Nanobody design against a DUF2188 domain-containing protein

A tyrosine flanked by glycine and phenylalanine marks one strand of the target, a DUF2188 domain-containing protein from Legionella israelensis. The site combines this aromatic strand with nearby loops and the face of a helix. The binder is a 125-residue nanobody, numbered sequentially rather than by an antibody scheme. All structures and binding effects here are computed and await experimental testing.

Target sequence: MKGKCYSKINDLKKEKRMEAYHVFPHETKGWEVRKTNAREASGYFKTKQAAIDSARALSQAEGIELFIHDRKNKIDEKR

Starting nanobody: QVQLVETGGGLVQAGGSLRLSCAASGRTSSIKTYAWFRQAPGTEREFVALIWRAGAALYADSVKGRFVISRDNDKNMAYLQMNSLKSEDTAIYYCGANKPGIIFGDQSESDVDYWGQGTQVTVSS

Predicted starting complex, target first:
């Protein structure tokens, strides 16, 4: 019952790496939107919502997944 | 090191259509996104639309479904097709562009790297 292994969708994509858009917090630029393994960010945004809105537009246009990474704690940069 | 020139503005009747063009010159390979902003008299310059190199686009709520942004990367052009125009669309329209790695802000004019001179769109009733 528990540990149900996967759906039919997972089977169809088992051998394929999925590209995705990611939203990351950035220490100095606010929020970063980046595609998997991309050399350059798709953009930097002052607010999380602006980054999410942009990442959603990008992910929908390309038909790929979107993952939003949050920041739960901050580290003092003046260290 | 990027210059932007808007064309295509003019006078159009409400309900009509107009297509704006933005020609980029200089170091255009560095352009990641094009954007359109507009400014009516007595208001702040407001975001209209932006488009990434591969064609993904984002629109202000006030223009969704009526305006379409596009770009031609080979010609270094961006376009704004404006349909179902209303009198409240009357404004100076500015083309903007951003380089990779630059903070865009929240579609704020203060974060745009390059601006054109603007083109007037006037919608009459």
């Amino acid at each position: 019952m528990k540990g149900k292994c996967y759906s039919k969708i997972n089977d169809l994509k088992k051998e394929k790496r999925m590209e995705a858009y990611h939203v990351f917090p950035h220490e100095t630029k606010g929020w970063e939107v980046r595609k998997t393994n991309a050399r350059e960010a798709s953009g930097y945004f002052k607010t999380k919502q602006a980054a999410i809105d942009s990442a959603r537009a990008l992910s929908q246009a390309e038909g790929i997944e979107l993952f939003i990474h949050d920041r739960k704690n901050k580290i003092d940069e003046k260290r | 090191q990027v210059q932007l020139v808007e064309t295509g503005g003019g006078l159009v009747q409400a309900g009509g259509s107009l297509r704006l063009s933005c020609a980029a010159s200089g170091r255009t390979s560095s352009i990641k996104t094009y954007a359109w902003f507009r400014q009516a008299p007595g208001t702040e310059r407001e975001f209209v639309a932006l488009i990434w190199r591969a064609g993904a686009a984002l629109y202000a709520d006030s223009v969704k479904g009526r305006f379409v942004i596009s770009r031609d990367n080979d010609k270094n052009m961006a376009y704004l097709q404006m349909n179902s125009l209303k009198s409240e669309d009357t404004a100076i329209y500015y083309c903007g562009a951003n380089k990779p790695g630059i903070i865009f802000g929240d579609q704020s004019e203060s974060d745009v790297d390059y601006w054109g001179q603007g083109t007037q769109v006037t919608v009459s009733s």

Initially, the binder's CDR3 loop rests I103 against that tyrosine, Y44, while its D106 contacts target K46, T47 and A50. In CDR2, W52 hydrogen-bonds to the backbone of target S42 and lies against helical S54 and L58; binder A56 also meets target L58. Each mutant is compared with the baseline, the best design up to that point. Changed positions always belong to the binder, and their contact partners to the target.

1. The changes are L to F at position 58 in CDR2, where leucine grazes D53 and S54, and S to R at 110 in CDR3, where serine grazes K46. The mutant underperforms in silico and has no reliable pose. Phenylalanine may crowd the helix, or arginine may repel K46.

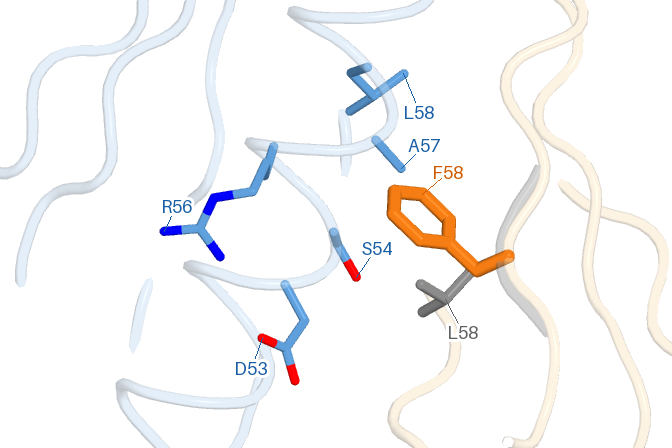
L to F at 58 overlaid near target D53, S54 and A57, with old side chains gray, new ones orange and target residues blue. The close-ups each come from a single predicted structure, whose polar contacts are dashed; the description keeps to bonds found in a majority of the models.

2. T to A at position 33 in CDR1 and A to V at 54 in CDR2 alter residues without stable contacts; I to L at 103 alters one lying against Y44. Together they are predicted to strengthen binding and become the baseline. V54 now meets E62, perhaps covering its aliphatic stem, while L103 only brushes Y44 and A33 makes no lasting contact.

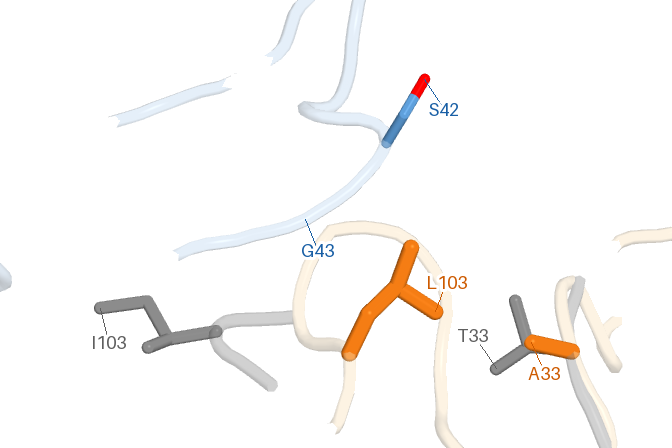
I to L at 103 and T to A at 33, with target S42 and G43.

3. CDR3 receives G to F at position 105, D to N at 106 and S to E at 108. The glycine skims Y44, F45 and A50, the aspartate contacts K46, and the serine has no regular partner. The set is predicted to be neutral and is not kept. F105 grazes F45 and binder W52 gains contact with it, possibly offsetting the loss of K46 contact at 106. E108 finds no partner.

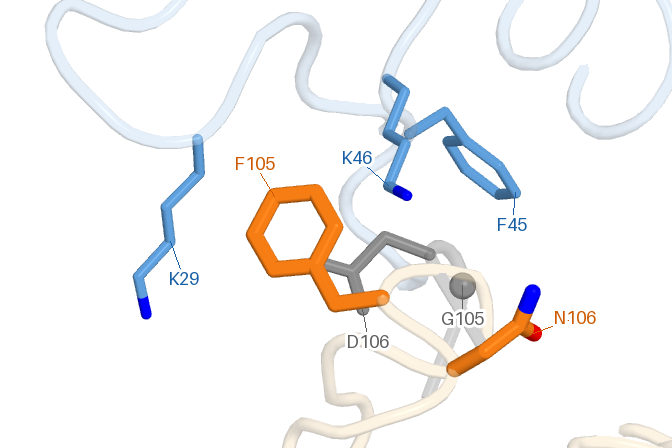
D to N at 106 and G to F at 105, with target K29, F45 and K46.

4. V to G at position 54 alters the residue against E62. In CDR3, G to T at 101 and L to D at 103 replace residues that brush Y44, the glycine also brushing A41. The mutant scores far below the baseline, without a dependable pose. Losing two hydrophobic side chains and placing a charge near the aromatic strand may both contribute.

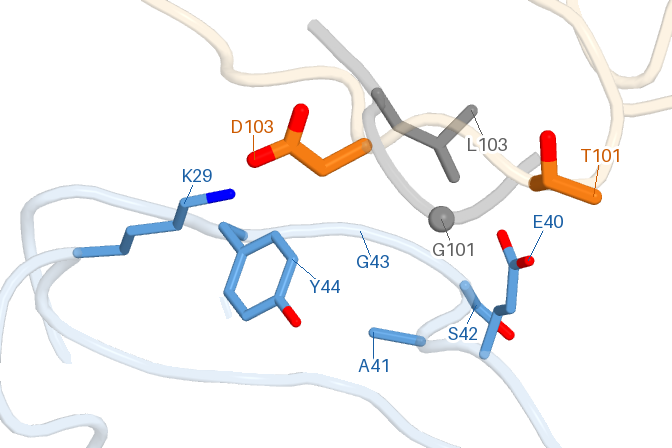
L to D at 103 and G to T at 101, beside target E40 through Y44.

5. L to I at position 58, where leucine rests on S54, accompanies G to F at 105, where glycine skims Y44, F45 and A50. This pair outperforms in silico and is carried forward. Both new side chains make only light contacts, but binder L103 gains a backbone hydrogen bond with Y44, K32 bonds to the A41 backbone, and W52 reaches F45. The benefit may lie in how the loops settle against the strand.

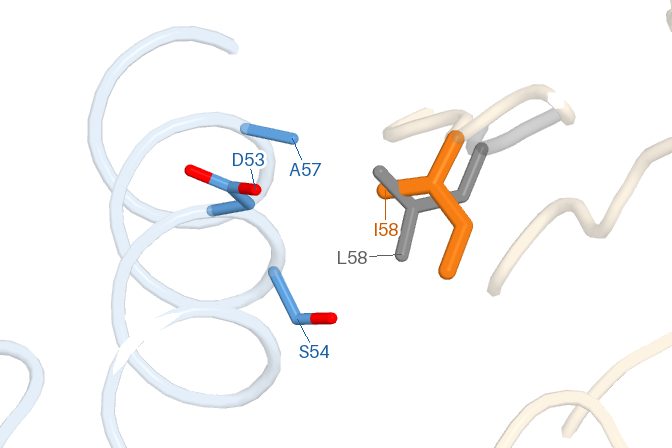
L to I at 58, with target D53, S54 and A57.

6. W to F at position 52 replaces the residue that bonds to S42 and contacts F45, S54 and L58. It comes with D to N at 106, which contacts K46, and S to E at the unengaged 108. The combination is predicted to weaken binding. E108 forms a salt bridge with K46, but N106 only grazes that lysine and binder K32 loses its A41 bond. F52 keeps just the helix contacts, probably because it is smaller and lacks the indole NH.

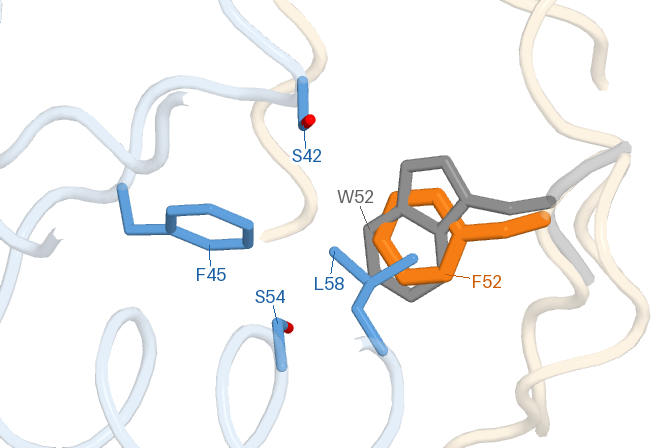
W to F at 52, with target S42, F45, S54 and L58.

7. The changes are K to N at position 32, V to K at 54 and G to Y at 101. Lysine pairs with E40 and bonds to A41, valine meets E62, and the glycine backbone bonds to E40. The mutant is predicted to be strongly deleterious, and no pose is trustworthy. Asparagine cannot preserve the salt bridge, and tyrosine may not fit where glycine approaches so closely.

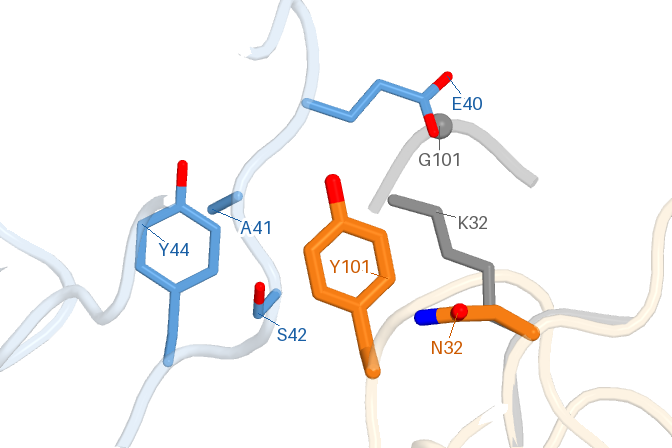
G to Y at 101 and K to N at 32, overlaid near target E40, A41, S42 and Y44.

8. W to Y at position 52, which bridges strand and helix, joins D to N at 106, beside K46. Predicted binding weakens sharply, with no credible pose. Since N106 also occurs in the neutral mutant 3, suspicion falls on tyrosine, whose ring and hydroxyl may be a poor match for the indole's space.

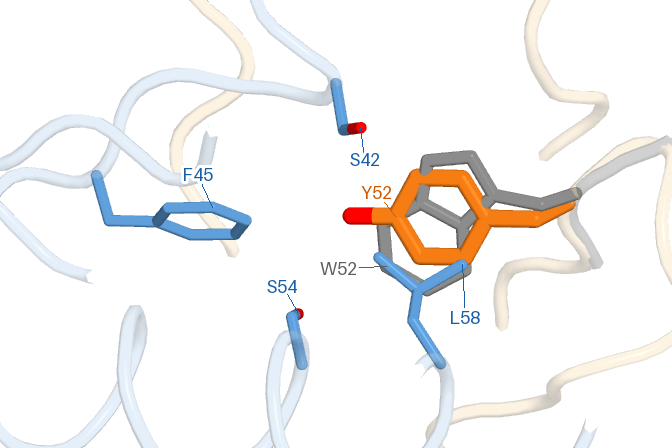
W to Y at 52, with target S42, F45, S54 and L58.

9. K to V at position 32 and G to S at 101 alter two partners of E40, while F to L at 105 replaces a ring that grazes Y44 and F45. The mutant scores below the baseline. L105 settles against F45, but binder W52 leaves it, V32 is unengaged, and S101 makes only glancing contacts. Lost polar bonds around E40 are a plausible cost.

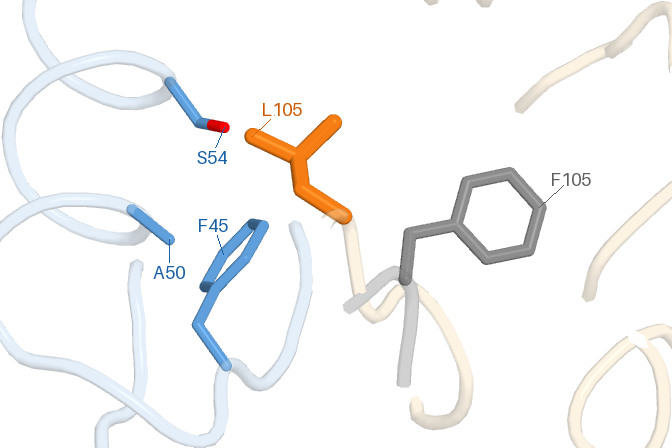
F to L at 105, with target F45, A50 and S54.

10. W to I at position 52, G to I at 101 and L to M at 103 replace residues hydrogen-bonded to S42, E40 and Y44, respectively. The result underperforms badly in silico and cannot be placed with confidence. Isoleucine offers less surface than tryptophan, and its branching may distort the backbone at 101.

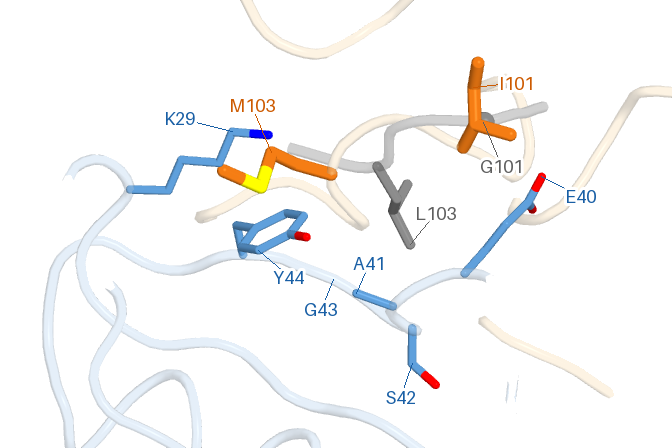
L to M at 103 and G to I at 101, overlaid near target E40 through Y44.

11. W to F at position 52, spanning strand and helix, is paired with L to I at 103, whose backbone bonds to Y44. The pair is predicted to be deleterious. F52 again lacks the S42 and F45 contacts, and I103 merely brushes Y44. Branching close to the backbone may hinder pairing with the strand.

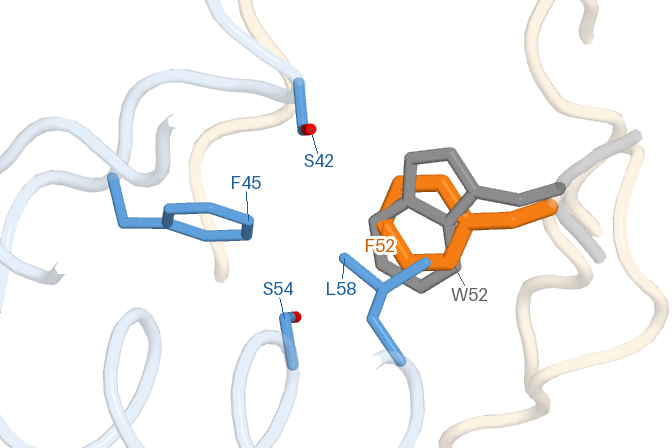
W to F at 52, with target S42, F45, S54 and L58.

12. K to L at position 99 and S to E at 108 alter CDR3 residues without stable contacts, and D to N at 106 alters one against K46. The mutant scores far above the baseline and replaces it. N106 contacts F45 and K46 and bonds to the K46 backbone, while E108 pairs with that lysine's charge; binder W52 releases S42 and F45. The changes at 106 and 108 brought no net gain in mutants 3 and 6, so L99, though not in contact, may help shape the loop.

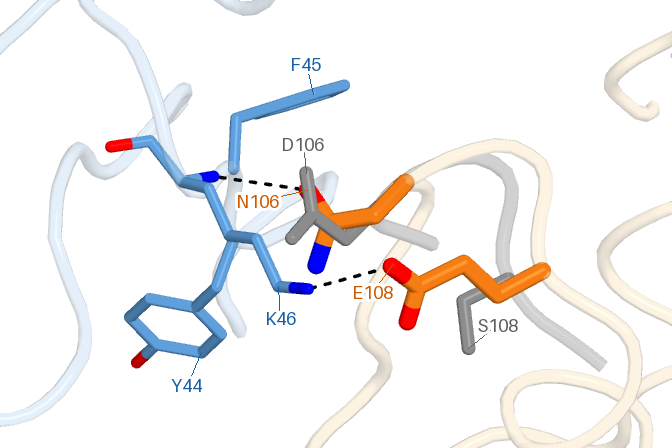
D to N at 106 and S to E at 108, with target Y44, F45 and K46.

13. L to I at position 103, N to Y at 106 and E to R at 108 replace the residue backbone-bonded to Y44 and two partners of K46. They are predicted to weaken binding greatly. I103 and Y106 lie against Y44 and F45, but the hydrogen bonds and salt bridge disappear, and binder I102 and F104 leave Y44. Arginine's positive charge probably suits K46 poorly.

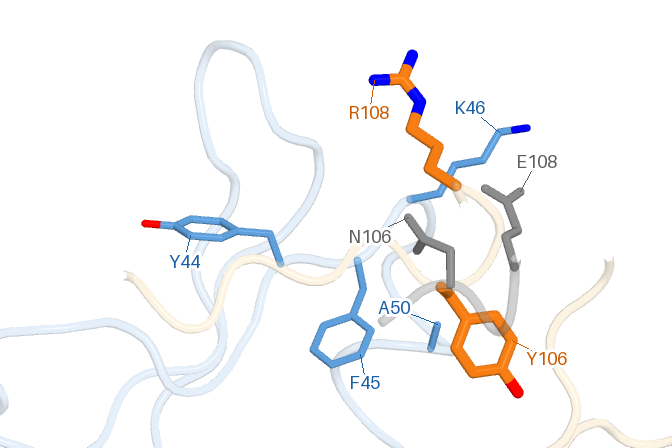
N to Y at 106 and E to R at 108, with target Y44, F45, K46 and A50.

14. W to Y at position 52 and A to Y at 56 alter residues on the helix, the first against S54 and L58, the second against A57 and L58. This mutant falls far below the baseline in silico, with no reliable pose. The space occupied by alanine may be too tight for a ring, compounding the loss of tryptophan.

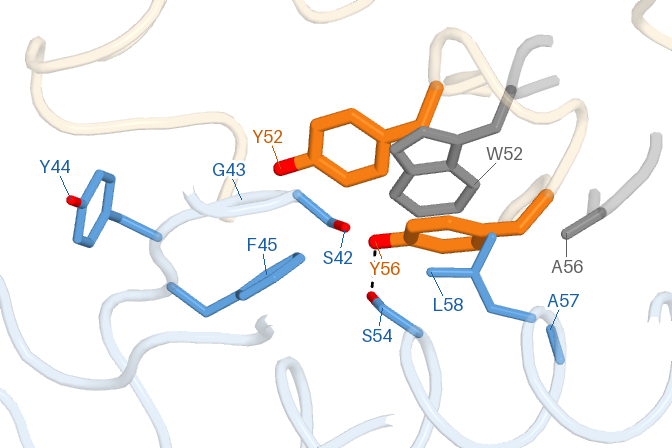
A to Y at 56 and W to Y at 52, with target S54, A57 and L58.

15. I to E at position 102 replaces a residue against K29 and Y44. F to R at 105 replaces one now lying on G43 and F45 and backbone-bonded to Y44. The predicted effect is strongly deleterious. R105 contacts Y44, but E102 is unengaged and the backbone bonds to Y44 and K46 vanish. Charged side chains seem ill suited to covering this aromatic surface.

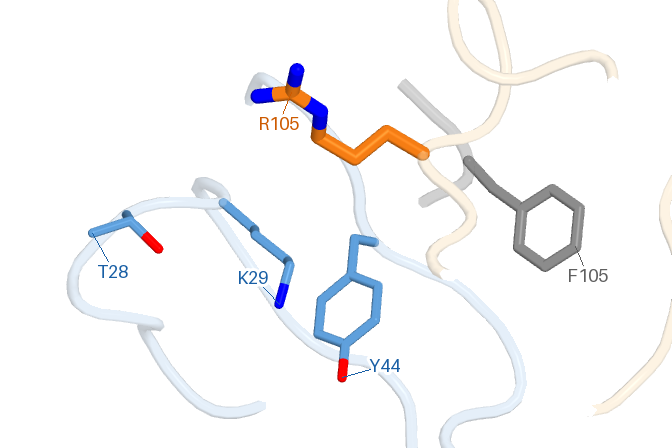
F to R at 105, with target T28, K29 and Y44.

16. G to R at position 55 in CDR2, which skims A61, accompanies G to Y at 101, which bonds to E40. The mutant markedly underperforms in silico. R55 finds no partner, Y101 only grazes E40, and binder K32 leaves S42. Either glycine may permit a loop shape that larger residues disfavor.

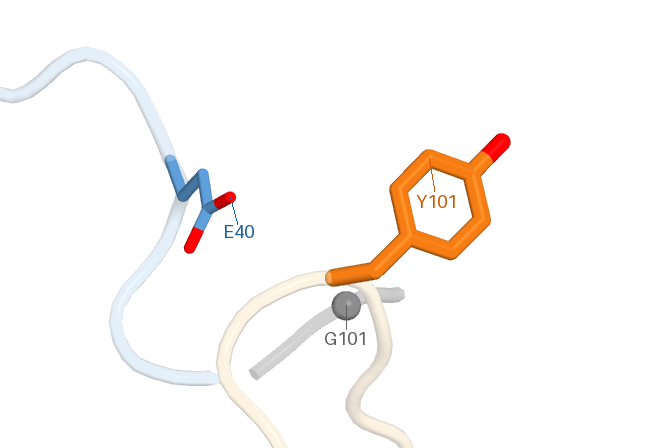
G to Y at 101, with target E40.

17. The changes are V to T at position 54, against E62; I to L at 58, against S54; and F to E at 104 in CDR3, against K29 and Y44. Binding is predicted to weaken severely, and the pose is uncertain. Replacing a ring with a carboxylate beside Y44 is a plausible cause, though it is not isolated.

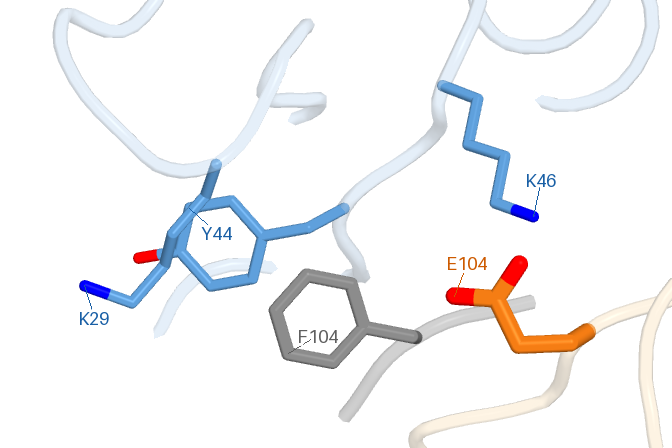
F to E at 104, overlaid near target K29, Y44 and K46.

18. I to M at position 58, against S54, joins N to Q at 106, which contacts F45 and bonds to K46. The pair scores far below the baseline. M58 adds contact with D53, while Q106 trades K46 for a backbone bond with Y44; binder L103 loses its own bond there, and I102 leaves K29 and Y44. The longer amide may shift the loop along the strand.

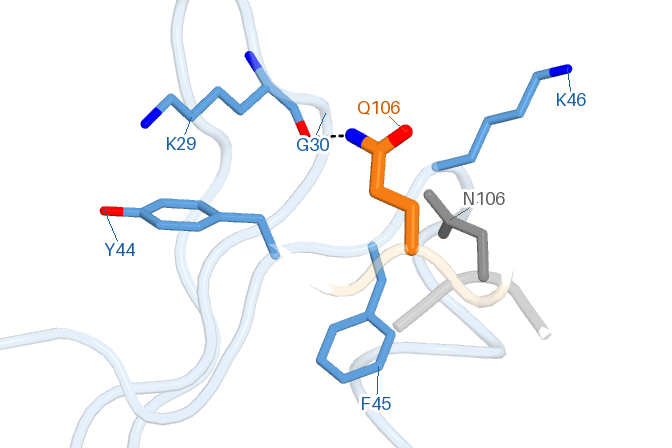
N to Q at 106, with target Y44, F45 and K46.

The best design is mutant 12, which accumulates the changes of mutants 2, 5 and 12. It scores far above the starting nanobody, and its modelled interface is confident.

Final nanobody: QVQLVETGGGLVQAGGSLRLSCAASGRTSSIKAYAWFRQAPGTEREFVALIWRVGAAIYADSVKGRFVISRDNDKNMAYLQMNSLKSEDTAIYYCGANLPGILFFNQEESDVDYWGQGTQVTVSS

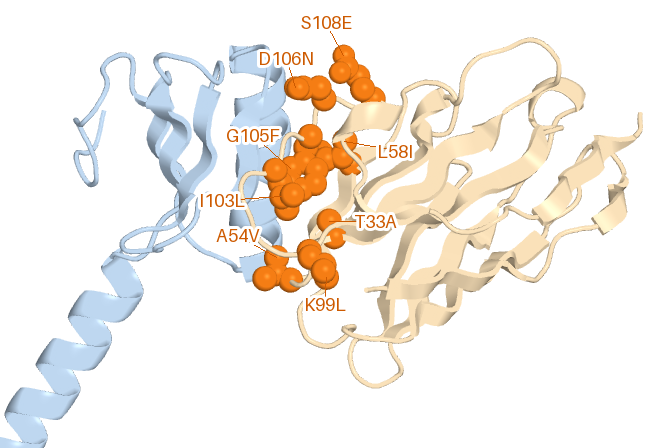
The final complex, with the target pale blue, the binder pale orange and side chains that differ from the start as orange spheres.

The predictions favor a hydrophobic CDR3 laid along the target strand: I102 and F104 against K29 and Y44, L103 and F105 backbone-bonded to Y44, and F105 covering G43 and F45. Polar groups suit the ends, with K32 and G101 near target E40 and A41, and a short amide at 106 and an acid at 108 facing target K46. On the helix, they favor tryptophan at binder position 52 and compact nonpolar residues at 54, 56 and 58, with leucine at 99 possibly helping indirectly. They disfavor charges at 102 to 105, side chains at 101, smaller residues at 52 and arginine at 108. Because every mutant combines changes, these preferences remain inferences.